Side-chain replacements in a minibinder against a PIN family toxin

The target was a putative toxin-antitoxin system toxin component of the PIN family.

Target sequence: MALKRIVIDTCVIESALRSRLGASFQILKNINRNRFRFGISVPLYLEYESRIEMLFNSHLLKVSQKAKDAILKALVFYADEVPIFYRIRPNLKDENDNMVFECAANYNSDYILTHNIKDFRKSELALYHFMVISPGVFVKEVLHG

Starting minibinder sequence: MSRRRRRRVRRAQELFEEIRELRAALEAIEAAGDDGDDESTRGAKEKYGAMMRALDRFLERARR

The two are predicted to dock like this:
């Protein structure tokens, strides 16, 4: 059976980096392509970079500068690169959410993982086959099911 | 798009290229049975190792 394809919302990356206790961290531990595939587009990478820089500069990510850069490189190393062929701008309130949605559509994703499911609950989502689920549901149903 | 954002996009694209090249080099090393001891092979192994050590250290708090 083919591995599930996911796009990981920036808030899940943030949660994984801020706490070792939870589903978001379990997802980060398993990015080695053995259990699932995940996609990153250039716009989504820029959101990840900005959030990780903010955490580092605010001392919420307690690593060296070199380690911070290595974490970003590791995310790209394990991800599938998603070129954006179809610019998709659903009418979502947050531009980060629009970029996550766009990446997922171009990747032919099975899931978007986010803590903010209701931010993606718009009629436009019904046009696509991917599901928006929490990290907890993904860990229970995909990583350990 | 602003000049700052254009620079960030270019830098991200360069990173994606670097990683594609790294992955290709590591796959070639694996296929060849790790016989090479040239600068290209050592460079790829070193980049991968540094990245993985940083990730592992972050993920494995219990090793402290």
């Amino acid at each position: 059976m083919a591995l599930k394809r996911i796009v990981i919302d920036t808030c899940v990356i943030e949660s994984a980096l801020r706490s070792r206790l939870g589903a978001s961290f379990q997802i980060l531990k398993n990015i080695n392509r053995n259990r699932f595939r995940f996609g990153i587009s250039v716009p989504l990478y820029l959101e990840y970079e900005s959030r990780i820089e903010m955490l580092f500069n605010s001392h919420l990510l307690k690593v060296s500068q070199k380690a911070k850069d290595a974490i970003l490189k590791a995310l790209v190393f394990y991800a599938d690169e998603v070129p954006i062929f179809y610019r998709i701008r659903p009418n979502l309130k947050d531009e980060n959410d629009n970029m996550v949605f766009e990446c997922a559509a171009n990747y032919n994703s099975d899931y978007i993982l986010t803590h903010n499911i209701k931010d993606f609950r718009k009629s436009e989502l019904a046009l696509y086959h991917f599901m928006v689920i929490s990290p907890g549901v993904f860990v229970k149903e995909v990583l350990h099911g | 798009m602003s000049r700052r954002r254009r620079r960030r996009v270019r830098r991200a694209q360069e990173l994606f290229e670097e990683i594609r090249e790294l992955r290709a080099a590591l796959e070639a090393i694996e296929a060849a049975g790790d016989d090479g001891d040239d600068e290209s092979t050592r460079g790829a192994k070193e980049k991968y190792g540094a990245m993985m050590r940083a990730l592992d250290r972050f993920l494995e708090r219990a090793r402290r």

All structures and effects described here came from computation, and none was measured by experiment.

The first candidate carried L55M, in the binder's second helix, and its predicted binding matched that of the starting design. Leu55 had only grazed target Ala74 and Tyr78, whereas methionine settled against target Leu28, Ile71 and Ala74. The added nonpolar contact brought no evident benefit, and the starting design remained the current lead.

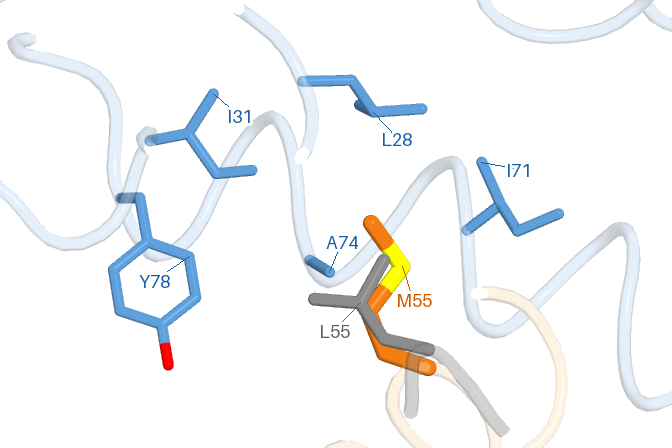
L55M, with the old side chain in gray, the new one in orange and target Leu28, Ile31, Ile71, Ala74 and Tyr78 in blue. These views use one predicted model apiece and draw its polar contacts as dashes; only those that persist from model to model count as bonds in the text.

The predicted effect of V9T, in the first helix, was neutral. Valine and the similarly shaped threonine both lay at the edge of contact with target Val42 and Leu46. Some contacts shifted elsewhere, but the replacement was not kept.

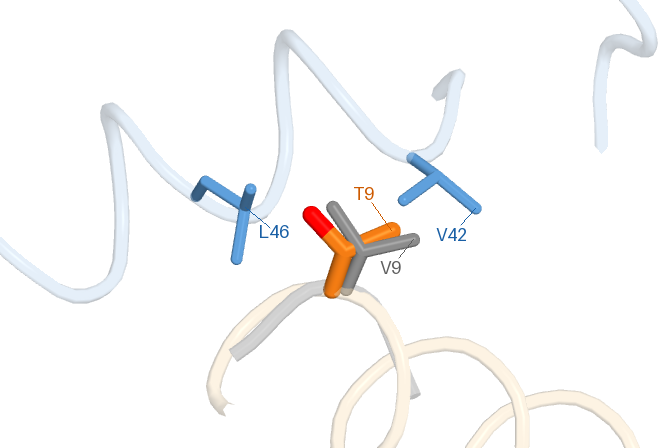
V9T beside target Val42 and Leu46.

The candidate bearing I19M, in the first helix, outperformed the current lead in predicted binding. Ile19 had rested on target Val76 and Phe77. Methionine kept both and also reached target Lys73, probably because its unbranched chain is longer and more flexible. Nearby, binder Leu15 exchanged target Lys73 for Val76, and binder Phe16 gained target Ile40, so local repacking may have contributed. This candidate became the current lead.

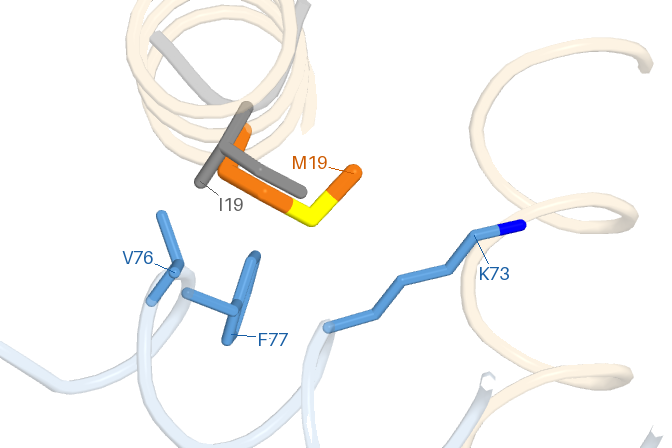
I19M among target Lys73, Val76 and Phe77.

G36L, in the loop between the binder's helices, moved predicted binding in neither direction. Neither glycine nor leucine made lasting contact with the target, so the new hydrophobic side chain had no partner there. Gly36 stayed.

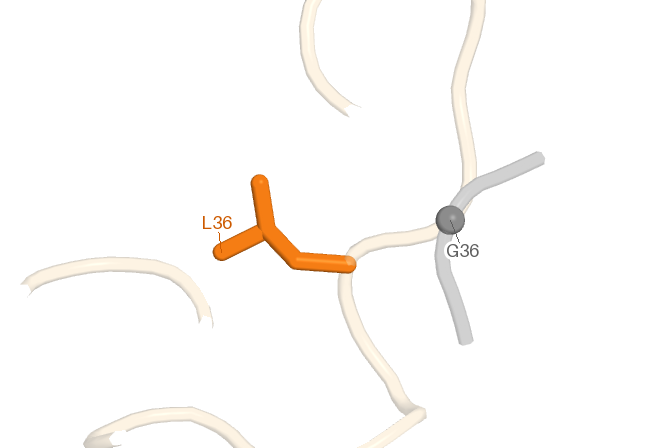
G36L, with the old binder laid onto the new pose and no target residue near enough to draw.

Judged against the current lead, R20H in the first helix was a predicted improvement. Binder Arg20 had formed a salt bridge with target Glu81. Histidine gave this up, but it hydrogen bonded to the backbone of target Val76 and Ala79 and lay against target Phe77 and Glu81. A compact ring that both packs and bonds to backbone groups plausibly suited this spot better than a long, mobile charged chain. The current lead now carried I19M and R20H.

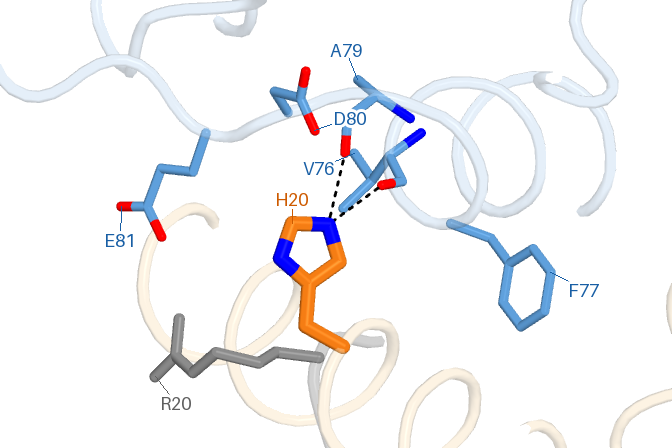
R20H with target Val76, Phe77, Ala79, Asp80 and Glu81.

The binder bearing Y48F, in the second helix, was predicted to perform like the current lead. Tyr48 had leaned on target Phe77 and hydrogen bonded to target Tyr78. Phenylalanine, lacking the hydroxyl, kept only the packing, which suggested that the hydrogen bond was dispensable. With nothing gained overall, Tyr48 was retained.

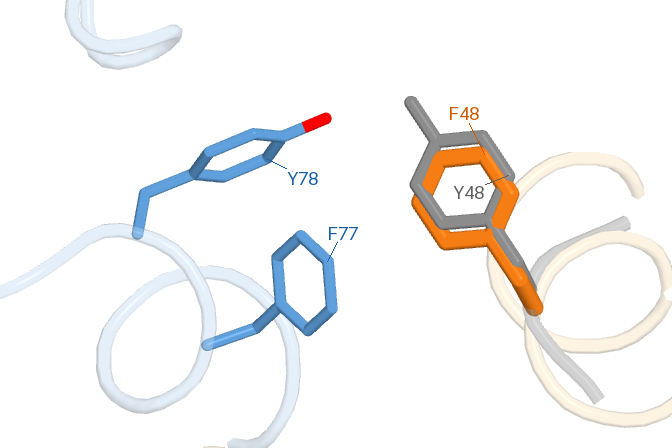
Y48F next to target Phe77 and Tyr78.

R4Y, near the start of the first helix, left computed binding about where it was. Neither arginine nor tyrosine engaged the target steadily, which probably explained why trading a charge for a ring mattered so little. It was not carried forward.

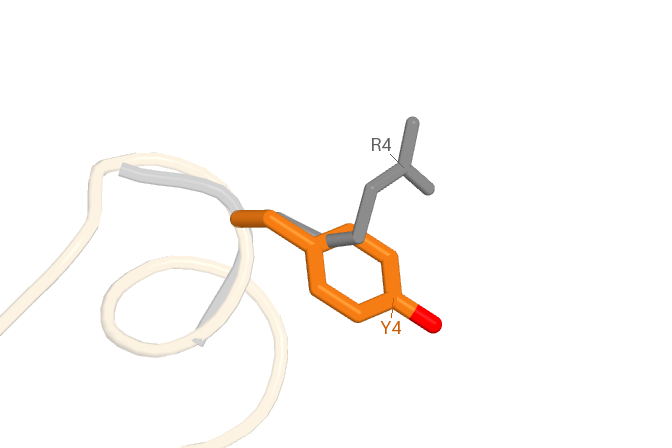
R4Y, with no target residue close enough to be shown.

The effect of Y48V on predicted binding was a large reduction. Valine still touched target Phe77, but the hydrogen bond to target Tyr78 disappeared and, among other shifts, binder Met51 lost target Ala74. Phenylalanine had lacked the same hydrogen bond without penalty, so the likelier cause was removal of the aromatic ring, whose broad surface a small branched side chain cannot supply. The candidate was dropped.

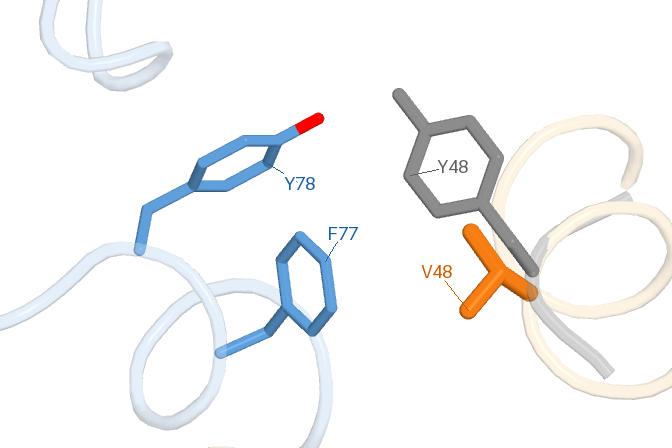
Y48V next to target Phe77 and Tyr78.

The candidate with M19Y performed like the current lead in the predictions. Tyrosine held on to target Lys73 and Phe77 but lost Val76. Both methionine and tyrosine reached Lys73, as the original isoleucine had not, so reach may have counted for more than exact shape at this position. Met19 stayed.

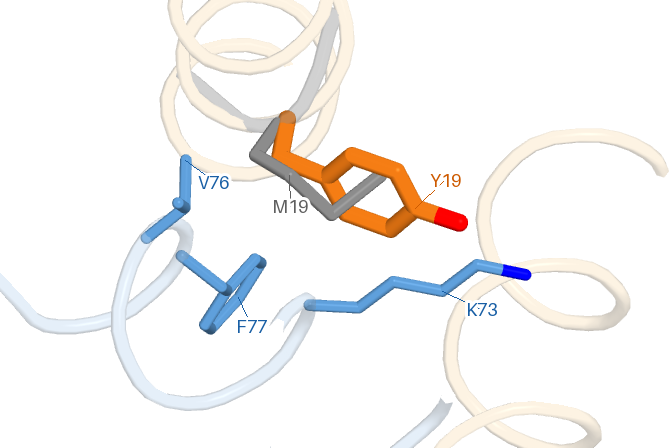
M19Y among target Lys73, Val76 and Phe77.

E60D, in the loop after the second helix, produced no clear change in predicted binding. Glu60 had lain against target Arg20 and formed a salt bridge with it. Aspartate, with the same charge but one methylene shorter, made no persistent target contact and was not adopted.

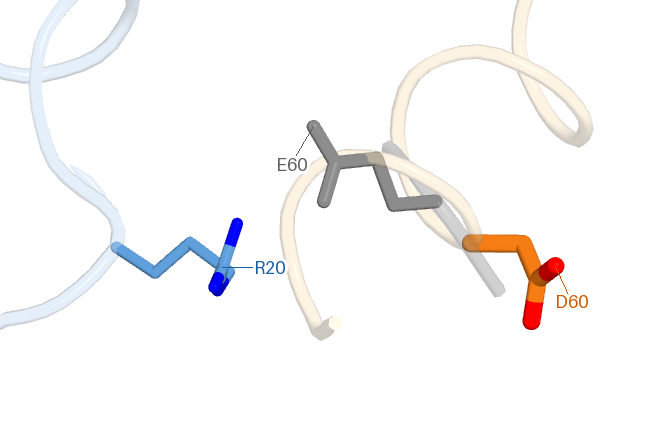
E60D near target Arg20.

The computed effect of E60S was also neutral. Serine removed the negative charge as well as the contact with target Arg20. Together, the two replacements implied that this salt bridge contributed little, as is common for ion pairs that compete with water. Glu60 remained.

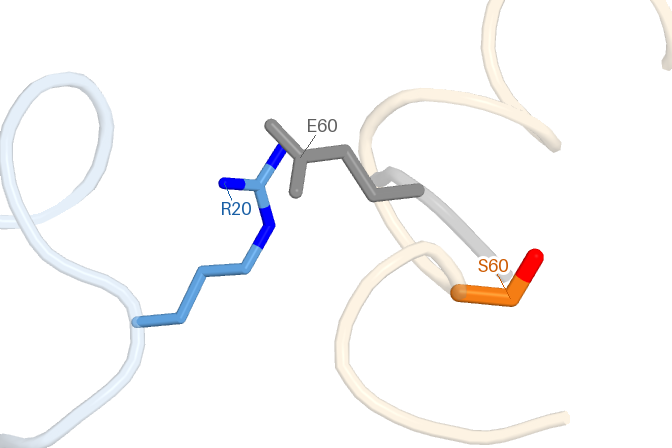
E60S near target Arg20.

The binder bearing L26V, in the first helix, was expected to bind about as well as the current lead. Leu26 had reached target Phe77, and the shorter valine did not. The hydrogen bond from binder Tyr48 to target Tyr78 was lost too. Position 26 therefore seemed a minor part of the packing around Phe77, and the current lead was unchanged.

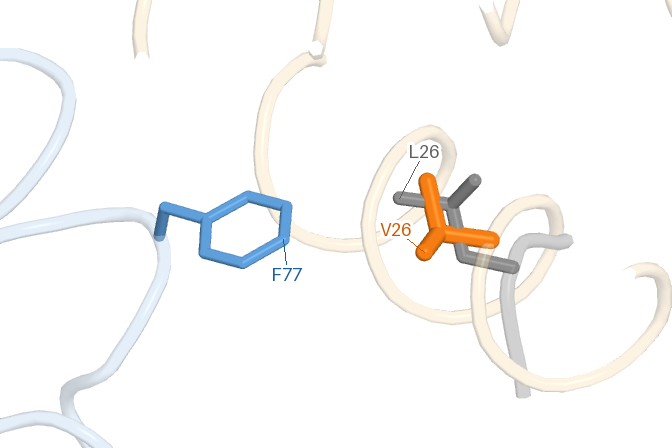
L26V near target Phe77.

F16Y, in the first helix, sent predicted binding downward. Phe16 had nestled among target Ile40, Tyr45, Val76 and Glu81. Tyrosine added a hydrogen bond to the backbone of Ile40 and touched target Val42, but lost Tyr45. One reading was that the new bond did not repay the cost of taking a hydroxyl out of water and fitting it into a largely nonpolar site. Phe16 was kept.

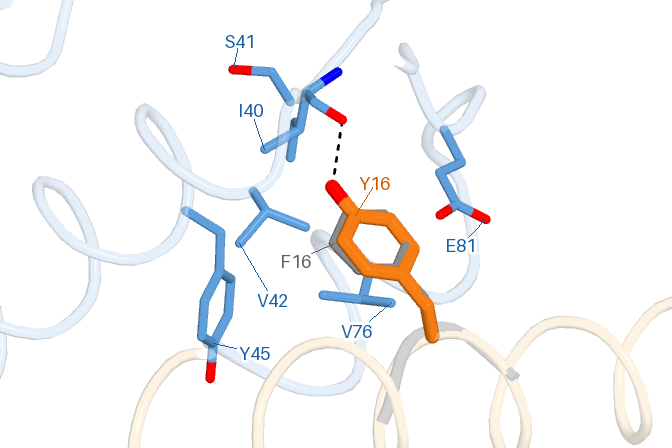
F16Y with target Ile40, Ser41, Val42, Tyr45, Val76 and Glu81.

Against the current lead, the effect of L22F in the first helix was a reduction in modelled binding. Leucine and phenylalanine both lay against target Phe77, and binder Met52 gained contact with target Tyr78, so the contacts did not explain the decline. The larger, rigid ring may have fitted less comfortably among the binder side chains around Phe77. The replacement was set aside.

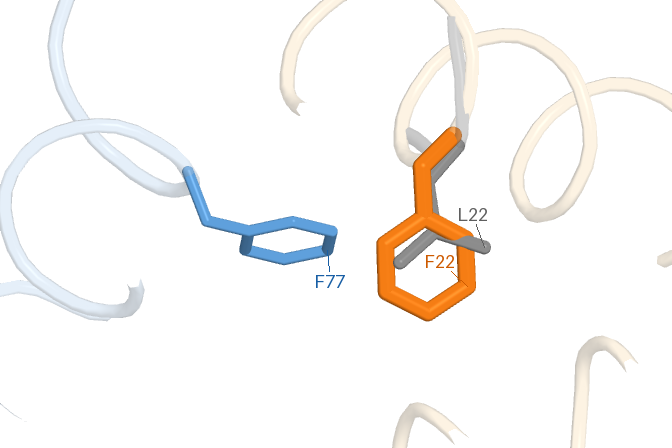
L22F beside target Phe77.

The candidate bearing L22K fell far below the current lead in predicted binding. Lysine only brushed target Phe77, where leucine had made steady contact, and new contacts from binder Met52, Leu59 and Ala62 did not compensate. Looser packing and a charge in hydrophobic surroundings were both plausible costs. Taken with L22F, this suggested a preference for a medium-sized aliphatic side chain, and Leu22 stayed.

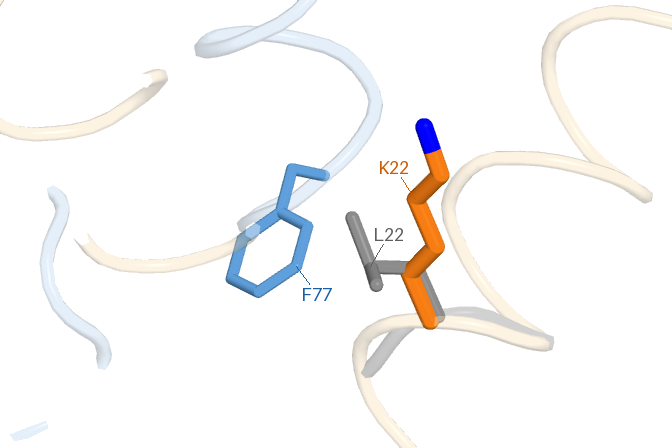
L22K beside target Phe77.

R5E, early in the first helix, shifted predicted binding neither up nor down. Arg5 had made only glancing contact with target Pro43 and Leu46, and glutamate made none that lasted. Even a charge reversal seemed tolerated at this fringe of the interface, though it was not kept.

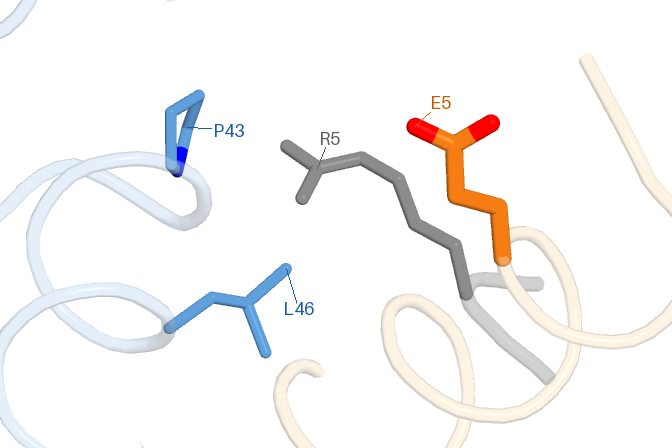
R5E near target Pro43 and Leu46.

The effect of F16H was a large reduction in computed binding. Histidine stayed against target Val76 and Glu81 and hydrogen bonded to the latter, but lost target Ile40 and Tyr45. Binder His20 also lost its packing with target Phe77, as did binder Arg23 with target Arg33. As with tyrosine, a more polar ring appeared ill suited to the site despite finding a hydrogen bond partner. The candidate was discarded.

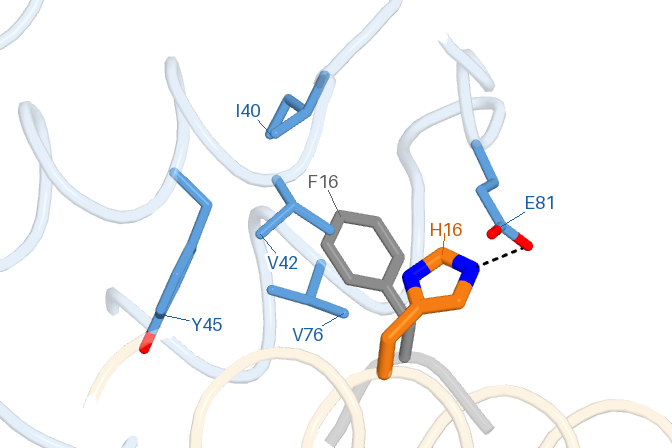
F16H with target Ile40, Val42, Tyr45, Val76 and Glu81.

The binder with Q13A, in the first helix, was predicted to perform like the current lead. Gln13 had merely skimmed target Val42, and alanine had no steady partner, so there was apparently little to lose by shortening the side chain. Gln13 was retained.

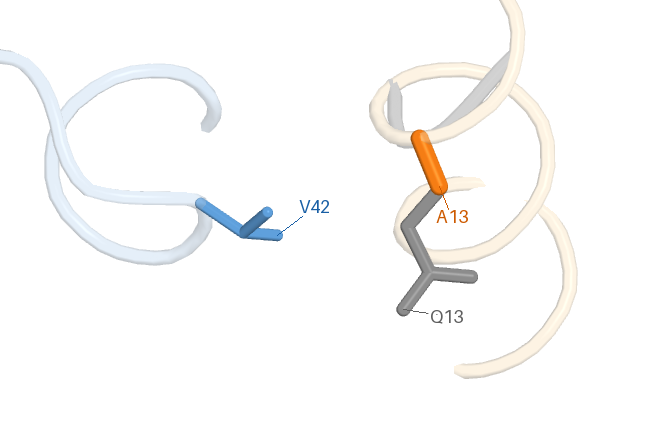
Q13A near target Val42.

F16I left predicted binding essentially level. Isoleucine touched target Val76 and Glu81 but, like histidine, lost target Ile40 and Tyr45. Those missing contacts alone therefore could not account for the earlier declines at this position. Polarity fitted all the variants better, since the purely hydrocarbon side chains were tolerated while tyrosine and histidine were penalized. The replacement was not adopted.

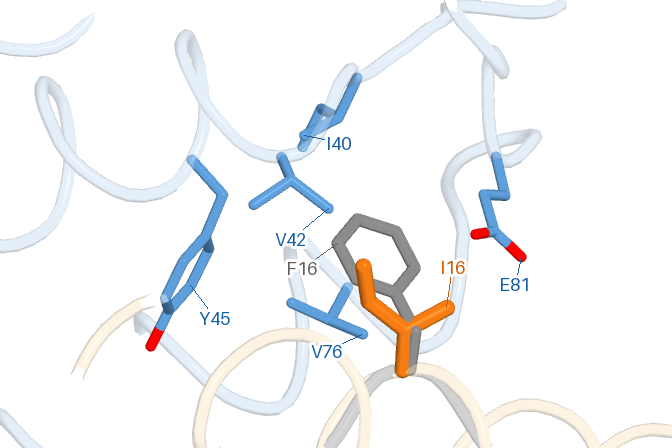
F16I with target Ile40, Val42, Tyr45, Val76 and Glu81.

The best design overall carried I19M and R20H. Its predicted binding was far better than that of the starting design, and its interface was modelled with confidence.

Final sequence: MSRRRRRRVRRAQELFEEMHELRAALEAIEAAGDDGDDESTRGAKEKYGAMMRALDRFLERARR

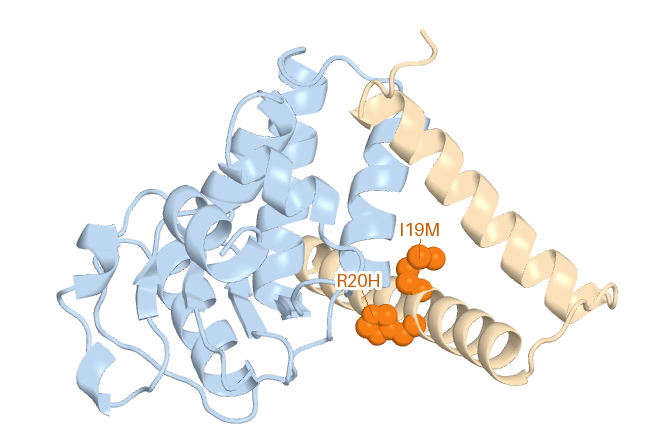
The whole final complex, with the target in pale blue, the binder in pale orange and the side chains from I19M and R20H as orange spheres.

The predictions favored a binder that surrounded target Phe77 from both helices, using Met19, His20, Leu22, Arg23 and Leu26 from the first and Tyr48 and Met51 from the second. Position 19 did best with a side chain long enough to reach target Lys73, either methionine or tyrosine. Position 20 favored histidine, bonded to the target backbone, over a salt-bridging arginine. Leucine was preferred at 22, an aromatic ring at 48, and a nonpolar residue such as phenylalanine or isoleucine at 16. Binder Arg8 made polar contacts with target Leu46, Glu49 and Ser50, and binder Phe58 occupied a hydrophobic patch of target Leu17, Leu61, Val63 and Ile71, but like Arg23 and Met51 they were never varied, so their requirements remained untested.

The replacements tried at binder positions 4, 5, 9, 13, 26, 36, 55 and 60 made little predicted difference. The choices to avoid, according to the predictions, were a polar group at 16 even when it could hydrogen bond, a bulky ring or a positive charge at 22, and a small side chain in place of the ring at 48.